The binding site on DndB, a DNA sulfur modification protein from Mesobacillus maritimus, mixes greasy side chains with polar and charged ones across strands, loops and helices. A binder has to cover the former without leaving the latter buried and unpaired.

Target sequence: MKTHHTSSMHSMTFIPVPELAHLFSEGKIKLREVCPAHVKSLKHYILNNLEQKQVFLSPLIAHVDAGNVHDWKKEDLSMIDGSHRIKAIVQLNEILKLKSKGEDLYQKREREALLNILEDSAIPIQLYSGLPLKNQNQLYLDINALEQQISTIKKSLSGKKKKGQTDQSNPWTISLARQEPGA

Starting design, a 69-residue helical minibinder: MSLIELLRQLLDQAKETFGLEPDQVEELERRLQEMREDAEEIDRTGDLAGPAEIVRRAWRFVFEVVQRR

Modelled complex:
Amino acid sequence: MKTHHTSSMHSMTFIPVPELAHLFSEGKIKLREVCPAHVKSLKHYILNNLEQKQVFLSPLIAHVDAGNVHDWKKEDLSMIDGSHRIKAIVQLNEILKLKSKGEDLYQKREREALLNILEDSAIPIQLYSGLPLKNQNQLYLDINALEQQISTIKKSLSGKKKKGQTDQSNPWTISLARQEPGA
Amino acid sequence: MSLIELLRQLLDQAKETFGLEPDQVEELERRLQEMREDAEEIDRTGDLAGPAEIVRRAWRFVFEVVQRR
């Protein structure tokens, strides 16, 4: 028998935004280094598209540190991809829960509508287990390289480009900080 | 779990999450069927980034199908 030594079990599911924020608040999600400017750009993208319900984010990729992808909610997660997306979603969720000082009734209704849409959202998450740290880091690097290739292709096809996040070759829709100079 | 099973999980979750109509489900099944040979080859070679690439490609198909409404 040739053991499937990757025995890196993978699974995928959708995680609701409130659950993601909850796990983050409990310290169960270990992020990779993030660039604050990239996080800010993602928050703008999400806000600009949330009212139209047109927020599309690439899947999160995480490693379940204790190895049980079926009980992953009880385990620590080490992010391989999506650290900026998580930061942006969690920060935005916190912002939308807070009443702005001096907000009028229209602003309150708008904030609550955006909050409802965000909290009804879910993001796909791909889960790995059984990966040594070196392999997790190599996977991170390989995903960054793949995202760079996709961004280049989208630029060459700009004539069919959707206007989801402006003409800036919206790198966060394909998602890694490495593709932005400020990432 | 094989990549084929992972893609089936993605389809099942997408159907529930987005409330897909039967014609949308058929379109997704067709596109995912086109990916089966690639998925089997990636399973055979053991490339670590391959599973992420396949899932990302499949998720892009889901987005495209949902957007065509």

Nothing here is measured in a lab: structures and outcomes alike are computed predictions. Substitutions always refer to the binder, and each trial is compared with the baseline, the best design so far.

## Trial 1: A49M

A49, in binder helix 3, rests against target D142. Looking at A49M, the predicted binding verdict is neutral, so the baseline stays. Methionine also reaches target L139, I143 and L146, but binder R56 loses its salt bridge to target E147. The changes may cancel.

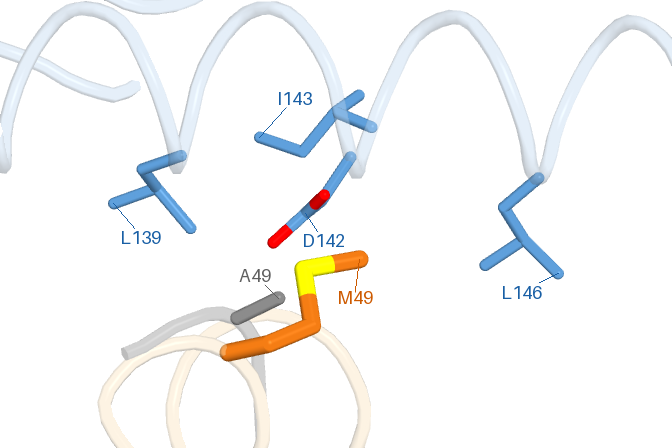
A49M beside target L139, D142, I143 and L146, with the old side chain gray, the new one orange and target residues blue. In every panel, a dashed line is a polar contact in that particular model; only those that persist from model to model count as bonds in the text.

## Trial 2: R56Q+W59F+F63M

In helix 3, R56 pairs with target D81 and E147, and F63 touches target F56. W59 contacts target F14, F56, P59 and P124 and hydrogen-bonds to the L57 backbone. Introducing these substitutions is predicted to lower binding, so they are dropped. No reliable pose emerges. Losing both a charge and the indole's hydrogen bond could be responsible.

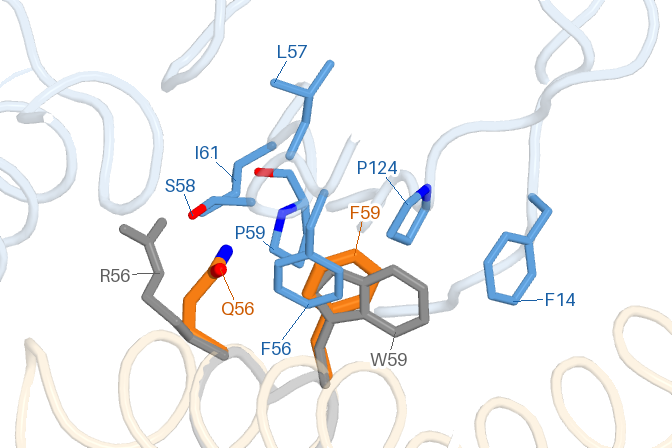
W59F and R56Q, overlaid on the earlier pose, near target F56, L57 and P59.

## Trial 3: M1H+W59K

N-terminal M1 grazes target H10, while W59 occupies the patch around target F56 and P59. For this variant, we'd expect binding to be far weaker than the baseline's. Its placement is uncertain, but a flexible, charged lysine plausibly makes a poor replacement for a ring among nonpolar neighbours.

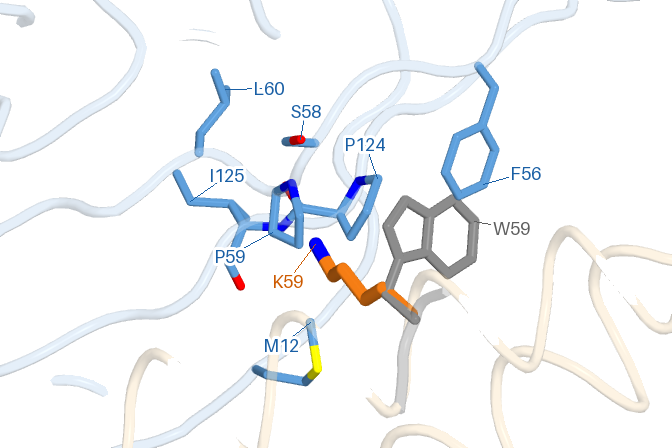
W59K, overlaid on the earlier pose, near target F56, P59 and P124.

## Trial 4: T17L+R60M+Q67Y

T17 in helix 1 only brushes target F14, as R60 and Q67 in helix 3 do target F56 and Q54. Owing to these substitutions, the modelled complex weakens sharply, and the baseline stands. There is no dependable pose, and such faint original contacts don't explain the loss.

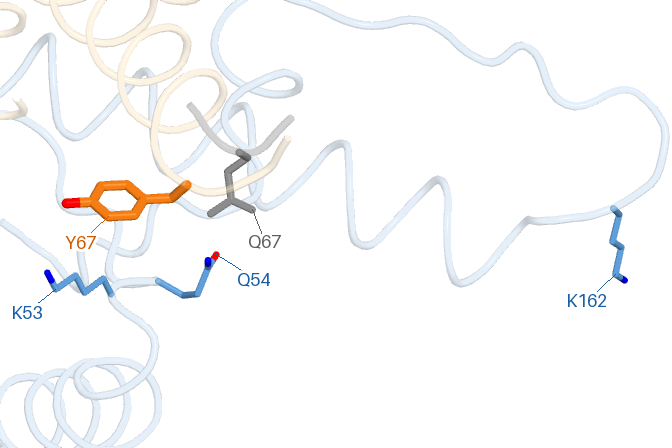
Q67Y with target K53, Q54 and K162.

## Trial 5: L10N+L48Q+F63Y

L10 in helix 1 lies against target M12, L48 in helix 3 against target N135, and F63 against target F56. Should the binder carry these substitutions, its predicted affinity will fall steeply. It cannot be placed with confidence. Each change adds polarity, which may undermine packing at the interface or within the binder.

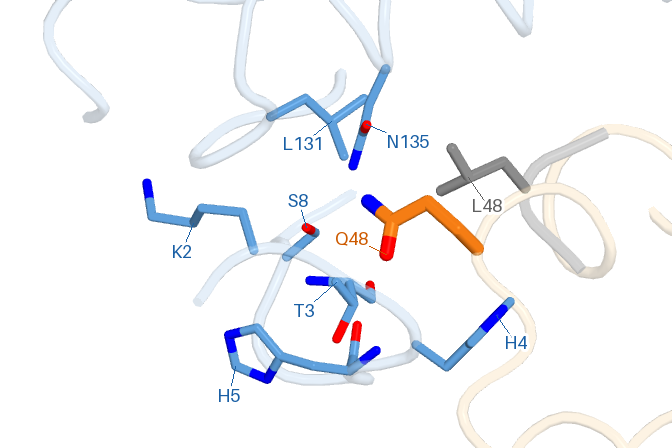
L48Q with target S8, L131 and N135.

## Trial 6: T17V+E53V

T17 skims target F14, and E53 in helix 3 leans on target L146. The binder bearing T17V+E53V is predicted to stick better than the baseline, and replaces it. V17 now packs against target F14, V53 hardly reaches L146, and binder L48 picks up target Q138 and L139. Trading a hydroxyl for a methyl probably suits the phenyl ring, though removing the glutamate may also help.

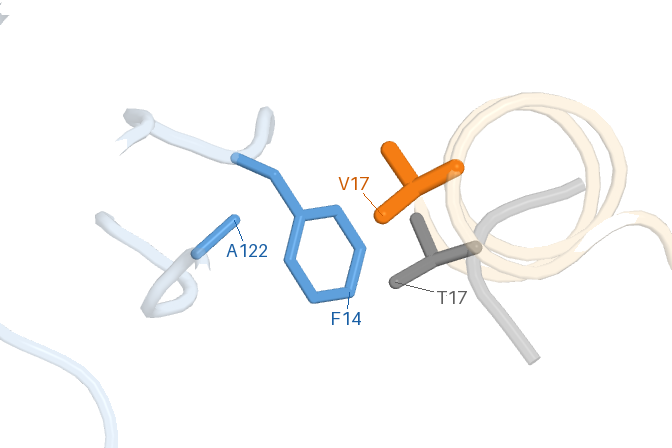
T17V beside target F14 and A122.

## Trial 7: L10A+F18D+L48S

In the new baseline, L10 covers target M12 and F14, F18 in helix 1 also meets F14, and L48 touches target Q138 and L139. Looking at this set, the predicted verdict is strongly unfavorable, and it is discarded. No trustworthy pose results. Shrinking both leucines and putting a carboxylate near target F14 likely strips away too much hydrophobic surface.

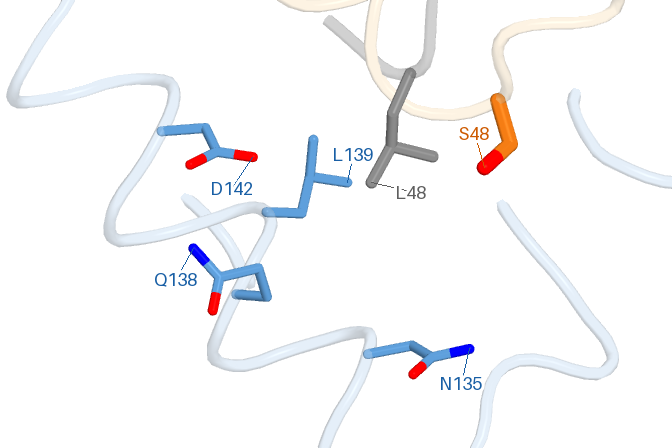
L48S with target N135, Q138, L139 and D142.

## Trial 8: L6V+R56K+R60K

L6 in helix 1 spans target H10, S11 and M12. R56 engages target S58, P59, D81 and E147, and R60 touches target F56. Introducing these substitutions is expected to lower binding, leaving the baseline unchanged. The binder shifts: V6 loses target S11, K56 keeps only P59 and D81, and K60 leaves F56. Lysine preserves the charge but may lack arginine's reach and hydrogen-bonding range.

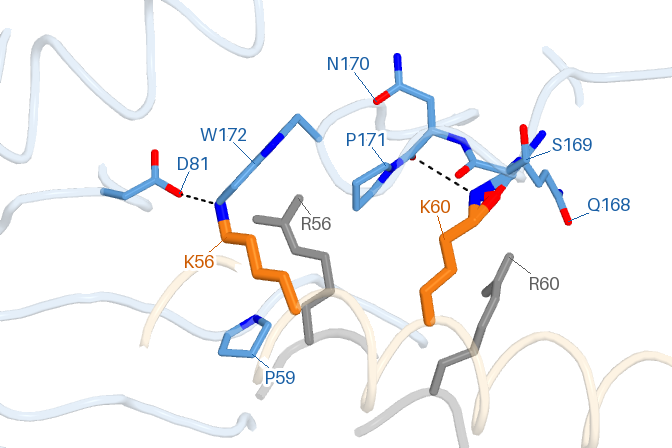
R56K and R60K near target P59, D81 and Q168.

## Trial 9: L3F+F18K+R56N

L3 in helix 1 grazes target H10, F18 sits against target F14, and R56 holds its salt bridges. For this variant, we'd expect binding to be much weaker than the baseline's. The pose is unresolved. A charge beside target F14 and a short side chain at binder position 56 are both plausible culprits.

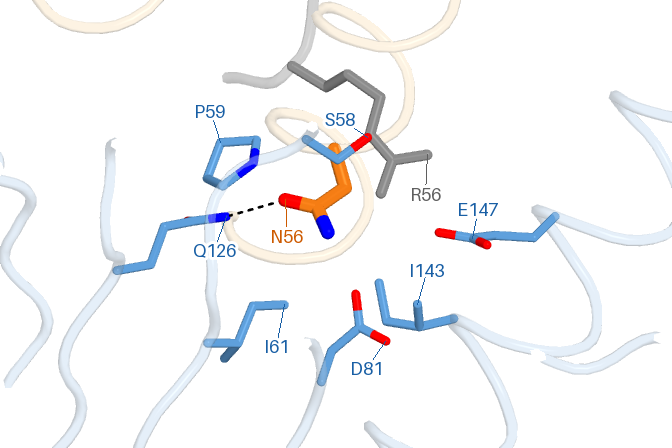
R56N with target S58, P59, D81 and E147.

## Trial 10: L6M+A14V+R56V

L6 lies along target H10 to M12, A14 in helix 1 touches target F14, and R56 bonds to target S58, D81 and E147. Owing to these substitutions, the predicted complex weakens greatly, so none is kept. In a shifted pose, M6 retains leucine's contacts, V14 has no stable partner, and V56 touches only target P59. Valine's inability to make arginine's polar bonds probably contributes.

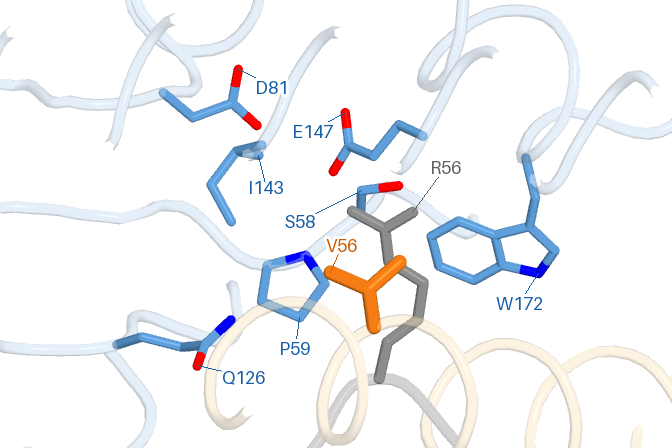
R56V near target S58, P59, D81 and E147.

## Trial 11: L3E+Q13M

L3 is at the fringe of target H10. Q13, in helix 1, hydrogen-bonds to target T13 and packs against T13 and F14. Should the binder carry L3E+Q13M, its predicted affinity will fall, so the baseline holds. E3 makes no lasting contact. M13 adds target M12, but the binder moves and its L6 loses that same residue. The long side chain may displace its neighbours.

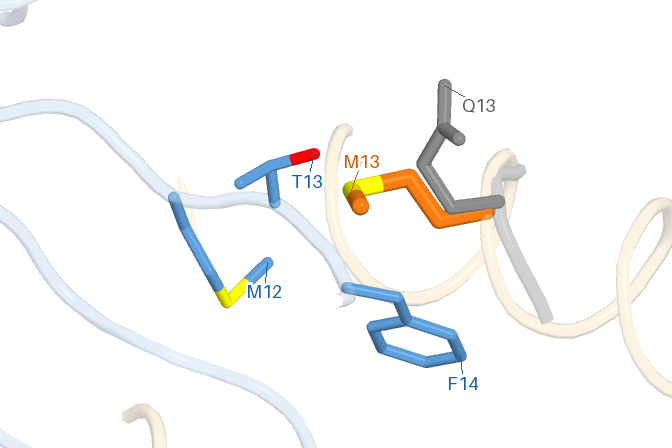
Q13M beside target M12, T13 and F14, with the old binder overlaid on the new pose.

## Trial 12: Q13A

This time Q13, with its hold on target T13 and F14, changes alone. The binder bearing Q13A is predicted to stick better than the baseline, and is carried forward. A13 touches only target F14, so the hydrogen bond appears dispensable. Alanine's small size and strong helix preference may let helix 1 sit more comfortably.

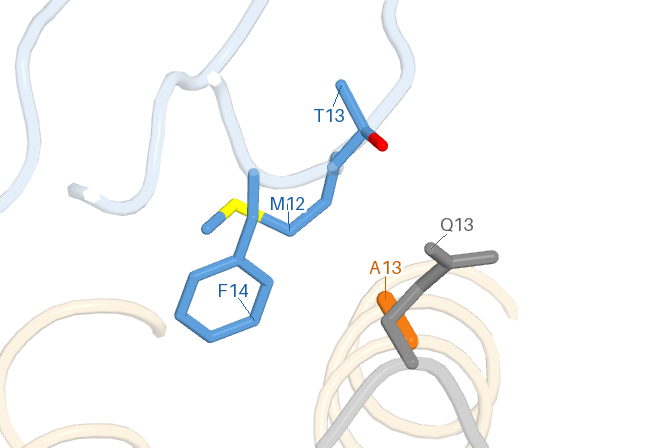
Q13A beside target M12, T13 and F14.

## Trial 13: L10Y+F18Y+W59H

L10 touches target M12 and F14, F18 touches F14, and W59 stretches from F14 to target F56, P59 and P124. Looking at this combination, the predicted verdict is favorable, making it the new baseline. The pose adjusts. Y10 keeps leucine's partners, Y18 adds target F56, and H59 gives up F14 while retaining the rest, including the L57 backbone bond. Histidine may offer a ring and a hydrogen-bond donor in less space, though the credit cannot be divided.

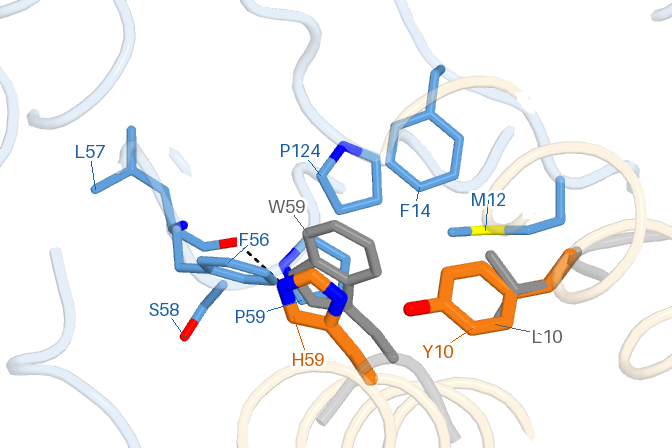
W59H and L10Y among target M12, F14, F56, P59 and P124.

## Trial 14: Y10W+A52F

Y10 covers target M12 and F14, and A52 in helix 3 meets target I143. Introducing Y10W+A52F is predicted to lower binding drastically, so both are dropped. W10 adds target T13, and F52 adds target I61 and L146. However, the binder shifts and its Q9 loses a hydrogen bond to the target M12 backbone. The extra bulk may wedge the surfaces out of register.

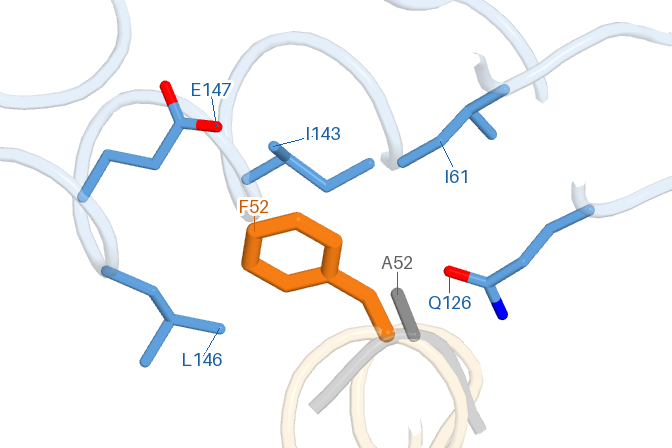
A52F among target I61, I143 and L146.

## Trial 15: A39I+L48R+P51Q

A39, in helix 2, has no consistent target contact. L48 touches target N135, Q138 and L139, while P51 in helix 3 touches target H10 and bonds to Q126 through its backbone. For this variant, we'd expect binding to be stronger than the baseline's, and it takes over. In the shifted pose, R48 lies against target Y128, L131 and L139, Q51 hydrogen-bonds to Y128, and I39 stays off the interface. Engaging target Y128 and removing a helical proline may both help, even as binder R56 loses target D81.

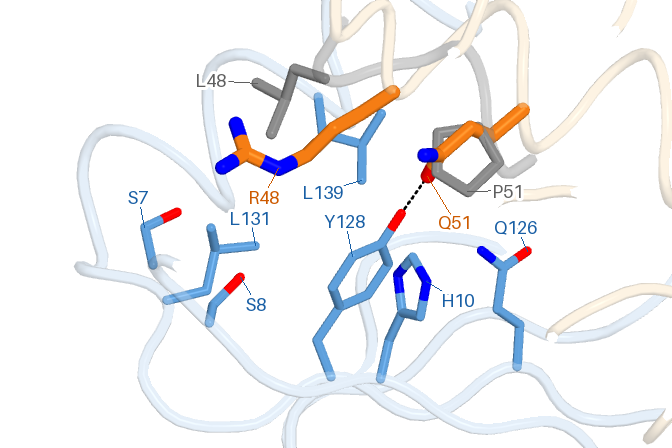
L48R and P51Q near target H10, Q126, Y128, L131 and L139.

## Trial 16: R48L+Q51P+H59W

These substitutions restore starting residues. R48 and Q51 currently engage target Y128, and H59 contacts target F56, P59 and P124. Owing to the reversions, the modelled complex weakens severely, and the baseline stays. L48 leaves target Y128, P51 cannot keep the hydrogen bond, and W59 trades target P124 for other contacts, including W172. Binder R56 regains its D81 salt bridge, which apparently cannot compensate.

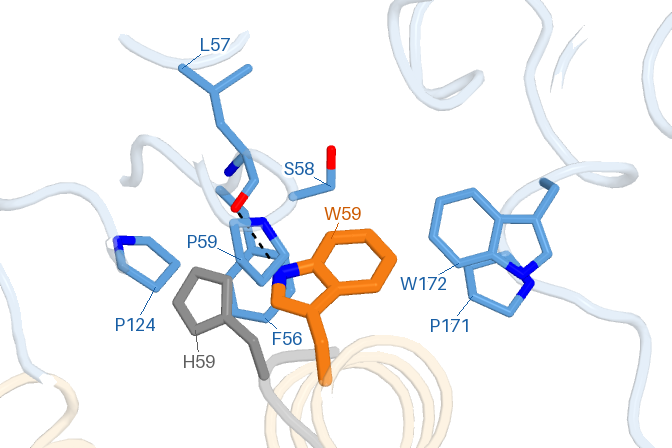
H59W among target F56, L57, P59, P124 and W172.

## Trial 17: H59Y

H59 sits against target F56, P59 and P124. Should the binder carry H59Y, its predicted affinity will fall sharply, so histidine stays. Y59 leaves target P124 and reaches P181. The pose shifts, and binder R48, V53 and R56 lose their links to target Y128, W172 and S58, respectively. The longer ring seems to pull helix 3 out of place.

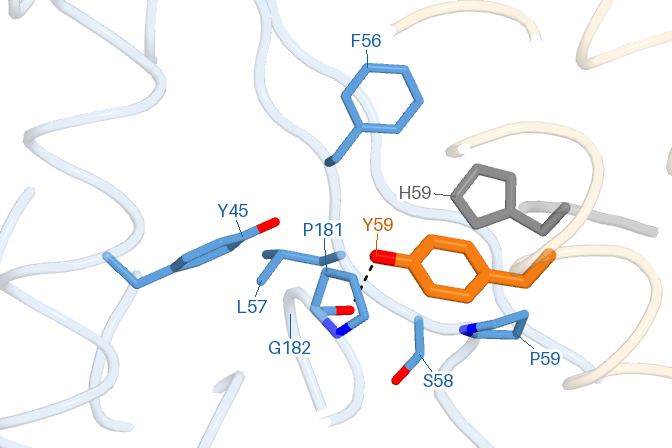
H59Y with target F56, L57, P59 and P181.

## What the target wants

The best design comes from trial 15. It carries L10Y+Q13A+T17V+F18Y+A39I+L48R+P51Q+E53V+W59H and is predicted to bind far better than the start, with a confidently modelled interface.

Final sequence: MSLIELLRQYLDAAKEVYGLEPDQVEELERRLQEMREDIEEIDRTGDRAGQAVIVRRAHRFVFEVVQRR

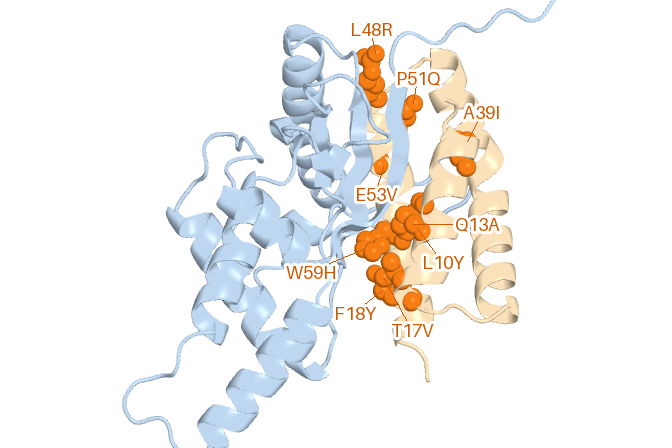
The final complex, with the target pale blue, the binder pale orange and side chains that differ from the start as orange spheres.

On binder helix 1, the predictions favor an uncharged cover for target M12 and F14: aromatic Y10 and Y18 around compact A13, A14 and V17. Alongside them, binder L6 packs against the target strand and Q9 bonds to its backbone.

On helix 3, they favor R48 and Q51 at target Y128, a small A52 against target I143, and a compact H59 at target F56, P59 and P124, with binder F63 also covering F56. Binder R56 is worth keeping, since every variant replacing it fares worse, though its final contacts are packing and a hydrogen bond to target S58 rather than salt bridges.

The predictions argue against charges near target F14, extra bulk at binder position 52, and lysine or tyrosine at binder position 59. Only Q13A and the penalty for H59Y are isolated effects; the other preferences are inferred from grouped substitutions. Throughout, reaching more target residues is a poor guide when the rest of the binder has to give up contacts to allow it.